A glutamate projected from one helix of the target, a PIN domain-containing protein from Alphaproteobacteria, placing a negative charge among leucines and alanines and a helical turn away from an arginine. A short loop and neighbouring helices completed the site. The binder was a nanobody, numbered here sequentially along its chain and not by an antibody scheme. All structures and binding outcomes were computed, with no affinity measurements behind them.

Target sequence: MAAFVDTNVLLYLISADTRKAAIAEEVLRTGGHVSVQNLAEMTAVCRRKAKMDWEEIEAVRSLVRQQCKVHPLTVSVHNRAFAIAAQTGYSIYDAQILAAAAKAGCGVVLSEDMHDGHDLSALGLPVVIRNPFVGGSQ

Starting nanobody: QVQLVESGGGLVQPGGRLRLSCAASGFVGRMIRMQWYRQSPGTERELVAAIAKYSETTDYGDSVKGRFTISRDNAKTTVYLEMNSLKPEDTATYYCSARSLFDKYWGRGTQVTVSS

The predicted pose of the binder on its target:
Amino acid sequence: MAAFVDTNVLLYLISADTRKAAIAEEVLRTGGHVSVQNLAEMTAVCRRKAKMDWEEIEAVRSLVRQQCKVHPLTVSVHNRAFAIAAQTGYSIYDAQILAAAAKAGCGVVLSEDMHDGHDLSALGLPVVIRNPFVGGSQ
Amino acid sequence: QVQLVESGGGLVQPGGRLRLSCAASGFVGRMIRMQWYRQSPGTERELVAAIAKYSETTDYGDSVKGRFTISRDNAKTTVYLEMNSLKPEDTATYYCSARSLFDKYWGRGTQVTVSS
């Protein structure tokens, strides 16, 4: 089953947290979906906070591009995101991920930072947010 | 090829301290995470500590939190494990491990024995 993957999940690929890194790797192995926005956000964090050089970032970026289908950020996606943000209070950036997921036909968005279990069907968006790290404490 | 060489193991009394070192060779900046694992006879290998190369974030097994500290040198090719307040339960073979995006590497291990 295809899932749309938020940036915070992707960043576990370079994290010290071995358990969450393994979960993120399995998500990518099964064929995830991401937005160009996720790639841009990941690059910014890798560059600014992790202080990675461009060749190192390219290695991670290439893995994500090879394992995931990358979706464009379009005016249509942004327009829908604007409506979502206005109704939910999510940031415009989070709302764009939710809108992109719906357009890609993904019923699930994997994120650690958004509201786990939030079902946006009432807003006409057939997307549920899931935290892929919940339930594995050992 | 990547080689990991552990050193610093030995015999120590309860309450003592040791510093383990793991020197990595053959890496060309592709390593993203280094870890220490340990294994006692008849048990499965367990995570002791991990450090991300670039973010400097760390993680620890519950049984060693507050007593052990993982760190790296400035060149990020050597990883250390500072082991304080050692207990007989810490007796094990300690293994260094490194992960690139595609591969996982193991050292040969170094023995730590904490005798009462």

The starting nanobody had no reliably modelled position on the target. It served as the first working design, meaning the best so far, from which each variant was made and against which it was judged.

A52L+R99I was expected to reduce affinity. It enlarged a small CDR2 side chain and replaced a CDR3 charge with a branched hydrocarbon. With the docking uncertain both before and after, no contact could explain the decline, and the pair was dropped.

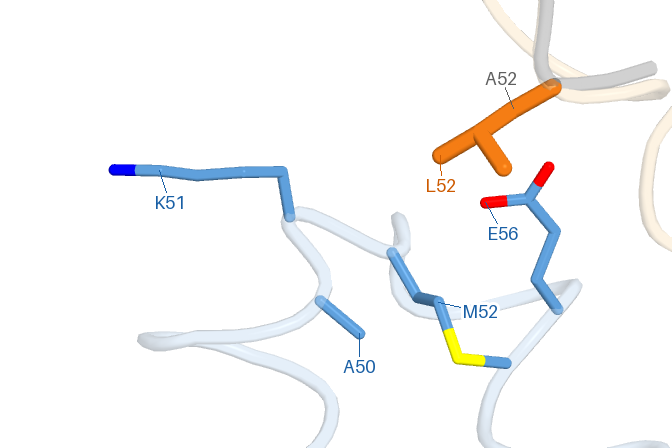
A52L near target A50, K51, M52 and E56, with the old binder laid onto the new pose; the old side chain is gray, the new one orange and target residues blue. Only one of the repeated predictions is pictured each time, with dashes for its possible hydrogen bonds; the text goes by what most predictions agree on, which may be fewer bonds.

The I32P+A50E variant was expected to be a weaker binder. Proline restricted the CDR1 backbone, while glutamate put a charge where CDR2 had carried only a methyl group. The nanobody still found no settled position, so the cause remained open and neither mutation was kept.

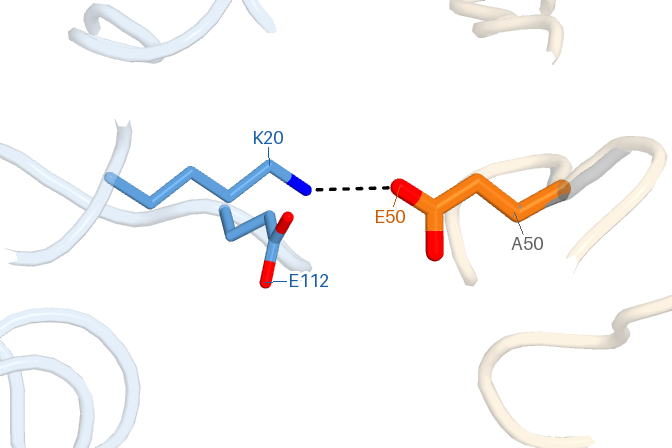
A50E near target K20 and E112, with the old binder laid onto the new pose.

T57D, in CDR2, was expected to enhance affinity. A defined complex now emerged, in which the aspartate hydrogen-bonded to target S15 and to the backbone of A16, and also rested against A16. A carboxylate is a strong acceptor for hydroxyl and amide hydrogens, and it probably anchored this loop of the target in a way that threonine's neutral hydroxyl could not. The variant became the working design.

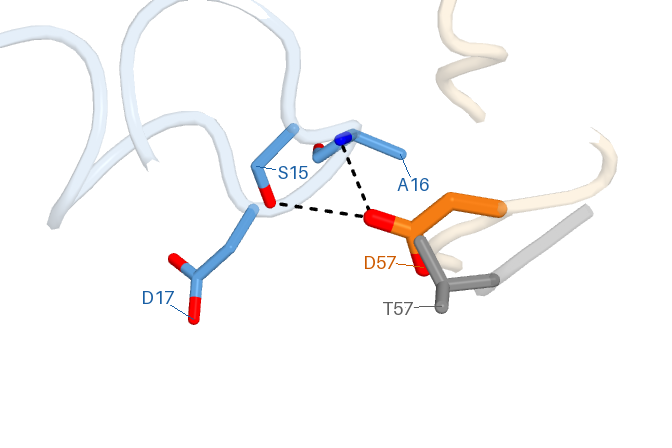
T57D beside target S15, A16 and D17.

With D57L, a weaker binder was expected. Leucine resembles aspartate in shape but cannot accept hydrogen bonds through its side chain, and the complex became uncertain again. Together with the threonine result, this suggested that the target's S15–A16 loop favored a strong acceptor over mere bulk. D57 stayed.

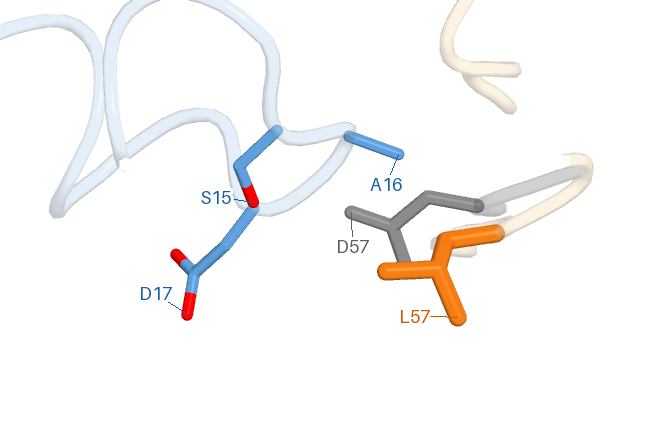
D57L beside target S15, A16 and D17.

Q35R+I51V was expected to reduce affinity greatly. Q35, in CDR1, had hydrogen-bonded to target T18, while I51, in CDR2, had only grazed A16. The variant had no dependable binding mode. A long, charged arginine may have fitted poorly near T18, or the shorter valine may have unsettled CDR2, but their effects could not be separated, and both were discarded.

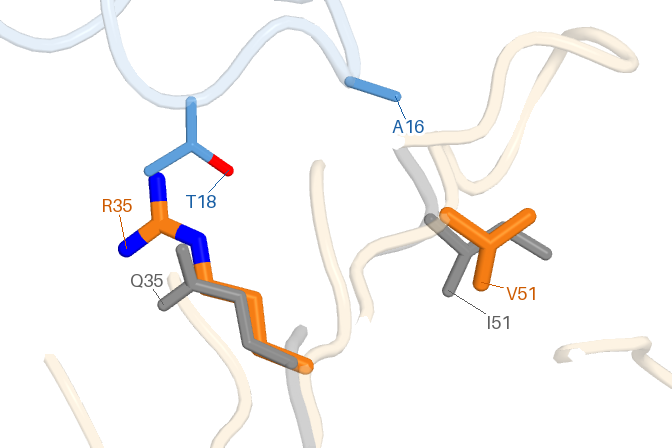
Q35R and I51V with target A16 and T18.

R33K, in CDR1, was expected to weaken binding. The arginine had formed a salt bridge with target E25, hydrogen-bonded to the backbone of S15 and lain against A16; with lysine, the docking lost its definition. Since the charge was preserved, the likely loss was the broad guanidinium group, which can reach a carboxylate and a backbone carbonyl at once. R33 was retained.

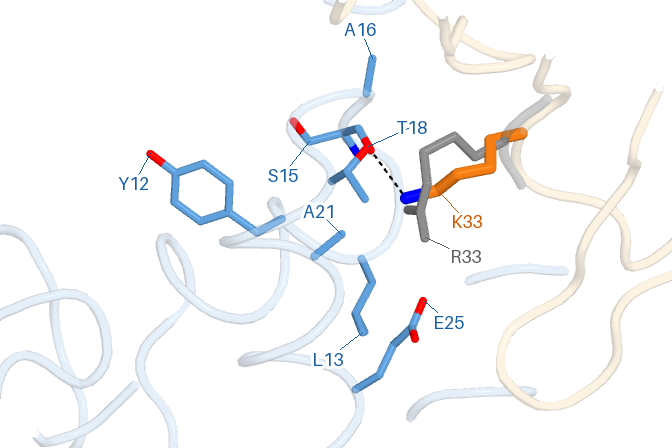
R33K among target L13, S15, A16, A21 and E25.

For I32F+A50Y, the expectation was a much weaker binder. The nanobody's I32 had made only glancing contact with target L13, I14 and E25, and its A50 with A16 and T18. Aromatic rings at both positions left no credible complex. Light contact need not mean spare room, and crowding by either ring was a plausible cause. The pair was set aside.

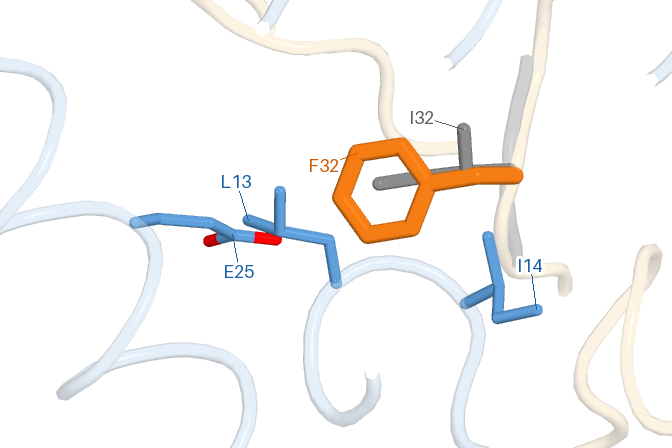
I32F near target L13, I14 and E25, with the variant laid onto the earlier design's pose.

L101R, in CDR3, was expected to reduce affinity. The leucine had nestled against target L13 and L63, whereas the arginine variant could not be placed with confidence. Burying a charge against leucines costs hydration and offers little in return, which probably accounted for the result. The working design kept L101.

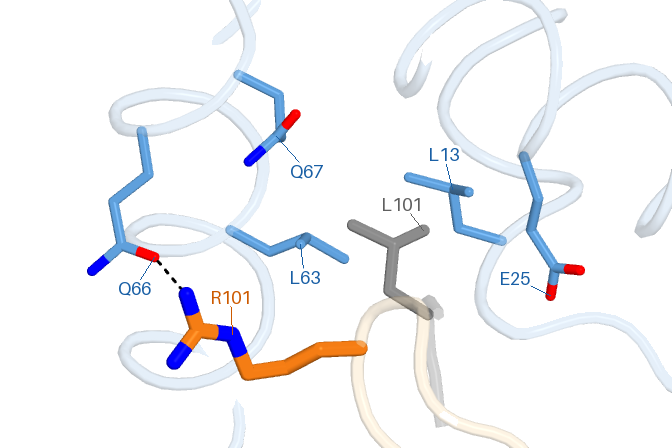
L101R among target L13, E25, L63 and Q67.

I32L+F102L was expected to give a stronger binder. In CDR1, L32 still brushed target L13 and E25, but now reached toward V60 and L63 in place of I14. In CDR3, L102 made no persistent contact where phenylalanine had lain against R29 and Q67, and the nanobody's R33 lost its hydrogen bond to the S15 backbone. These contacts did not readily explain the gain, and neither mutation was tested alone. Both entered the working design.

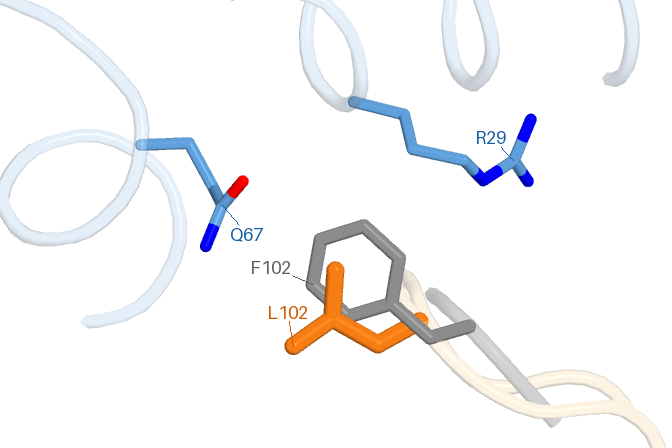
F102L beside target R29 and Q67.

A large loss of affinity was expected from A50L+L101G. The nanobody's A50 had sat lightly against target A16 and T18, and L101 had by now settled against E25, L63 and Q67. No reliable complex remained. Glycine removed a packing side chain and added flexibility, while leucine at position 50 may have crowded the target's loop. Either could have been responsible, and neither was adopted.

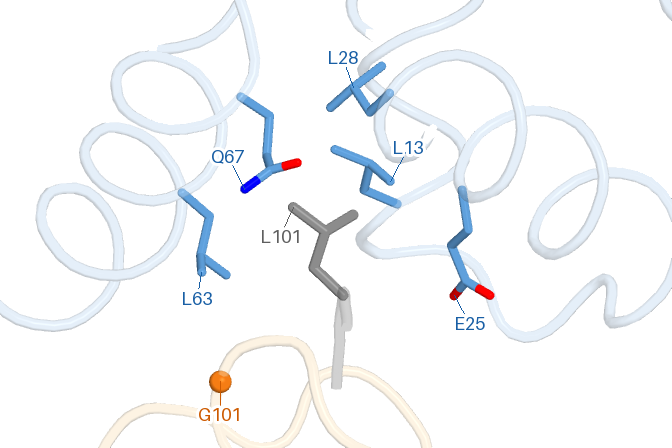
L101G near target E25, L63 and Q67, with the variant laid onto the earlier design's pose.

R33K+Y54F was expected to be a far weaker binder. R33 had maintained its salt bridge to target E25, and Y54, in CDR2, had covered M52, E56 and V60; the variant had no well-defined placement. Lysine had already been unfavorable by itself in an earlier background, so this result said little about removing the tyrosine's hydroxyl. The working design was unchanged.

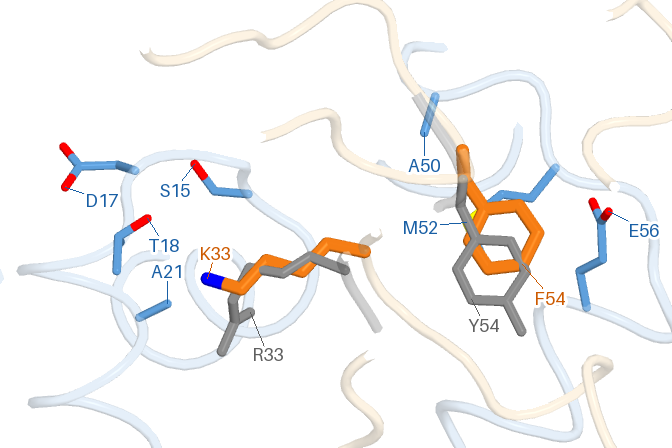
R33K and Y54F with target S15, T18, A21, M52 and E56.

R99G, in CDR3, was expected to enhance affinity. The arginine had formed a salt bridge with target E25 but had also stood close to the positive R29, whereas glycine made no lasting contact. The nanobody's R33 regained its bond to the S15 backbone and packed against A21, although Q35 lost its bond to T18 and A52 its contact with S15. Relief of repulsion and a better-seated R33 may have outweighed these losses. The earlier R99I had also removed the charge, but alongside A52L and without a defined complex. G99 was carried forward.

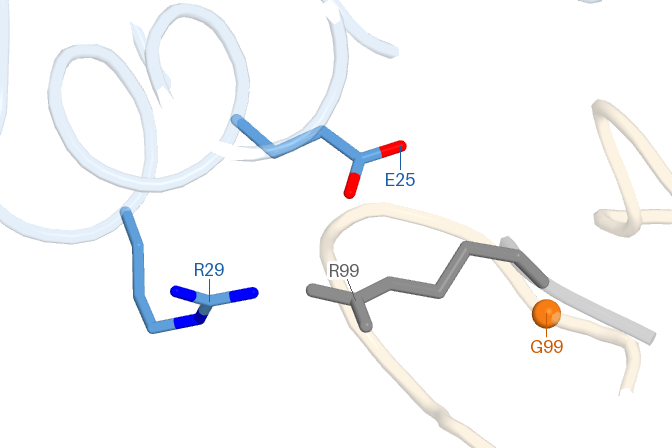
R99G beside target E25 and R29.

R30S+Y54L was expected to reduce affinity sharply. R30, in CDR1, had only skimmed target L63 and Q66, and serine made no steady contact. L54 merely grazed M52, E56, A59 and V60, where tyrosine had packed against M52, E56 and V60. The nanobody's A52 recovered its contact with S15, but L32 lost its packing on L13. A looser interface may have been the cause, though the blame could not be divided. The pair was not kept.

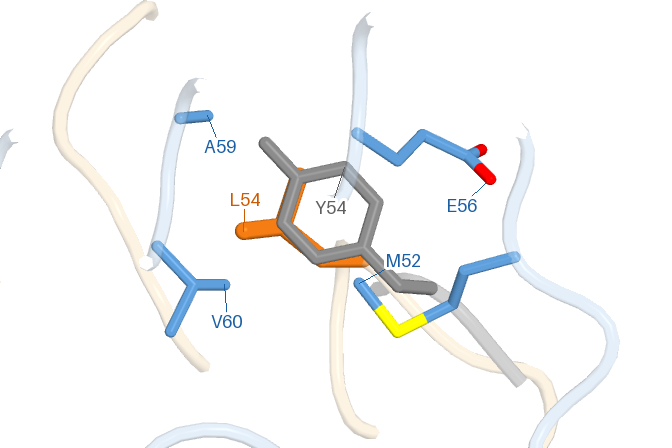
Y54L beside target M52, E56, A59 and V60.

Y54L+L102F was expected to bind more strongly. This time L54 packed against target E56 and A59, exchanging the tyrosine's contacts with M52 and V60 for a new footing. The restored F102 lay against R29 and Q67, where leucine had only brushed Q66 and Q67; a flat ring suits the planar ends of arginine and glutamine. Elsewhere in the nanobody, S55 gained a hydrogen bond to the I14 backbone, A52 met S15, and L32 traded packing on L13 for E25. The effect of Y54L evidently could not be judged apart from its partner mutation. This pair joined the working design.

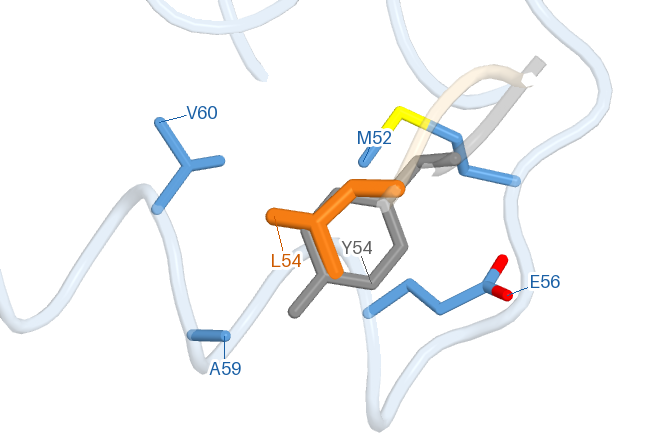
Y54L with target M52, E56, A59 and V60.

The R33I+L101M variant was expected to be a much weaker binder. R33 had linked target E25 to the backbones of L13 and S15 while resting on A21; isoleucine only packed against I14. L101 had touched E25, L28, R29, L63 and Q67 and bonded to R29 through its backbone; methionine kept only E25. The nanobody shifted, moving L32 from E25 and L63 to M52 and E56, bringing F102 onto L63 and taking L54 off A59. The new contacts apparently could not replace the lost polar network and leucine packing, and both mutations were dropped.

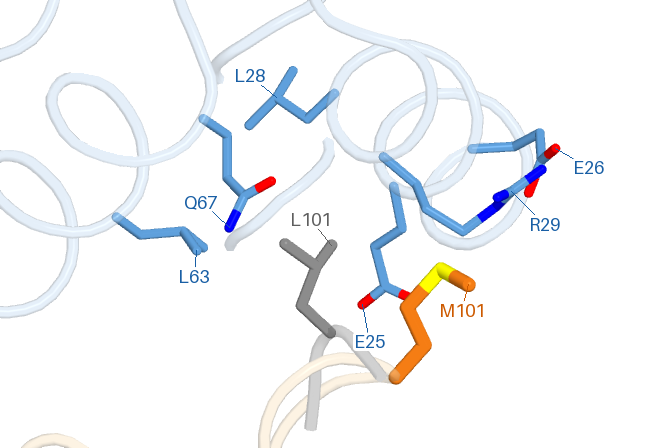
L101M among target E25, L28, R29, L63 and Q67.

L32P+F102R was expected to lower affinity substantially. L32 had packed against target E25 and L63, and F102 against R29 and Q67, but the variant had no trustworthy docking. Proline may have distorted CDR1, and arginine may have been repelled by R29. Their shares were unresolved, and the working design stood.

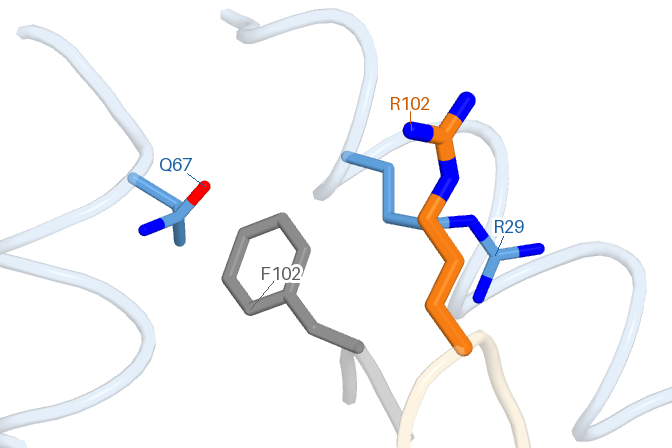
F102R near target R29 and Q67, with the variant laid onto the earlier design's pose.

The best design overall was therefore the one reached with Y54L+L102F. It differed from the start by I32L+Y54L+T57D+R99G, had a confidently modelled interface and was expected to be a far stronger binder.

Final nanobody: QVQLVESGGGLVQPGGRLRLSCAASGFVGRMLRMQWYRQSPGTERELVAAIAKLSEDTDYGDSVKGRFTISRDNAKTTVYLEMNSLKPEDTATYYCSAGSLFDKYWGRGTQVTVSS

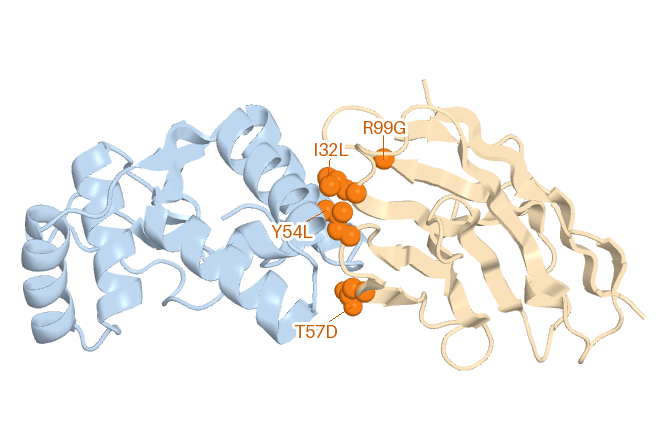
The whole final complex, with the target in pale blue, the binder in pale orange and the side chains that differ from the start as orange spheres.

For this target, the predictions favored polar anchors flanked by hydrophobic packing. The best-supported choices were aspartate at binder position 57, facing the S15–A16 loop; arginine at 33, joining E25 to the target backbone; and leucine at 101, against L28, L63 and their neighbours. Glycine was preferred to arginine at 99, near target R29. Leucines at 32 and 54 and phenylalanine at 102 completed the packing, though their support came only from paired mutations. Binder A50 and A52 lay against the target's loop, where small side chains appeared suitable. Further contacts, never probed by mutation, came from S55 bonding to I14, L47 resting on T18, K76 pairing with E56, and D59 touching A16 despite the like charge of nearby D17.

The predictions disfavored lysine at binder position 33, threonine or leucine at 57, and arginine at 101. More tentatively, they argued against bulk at 50, proline at 32 and a positive charge facing target R29.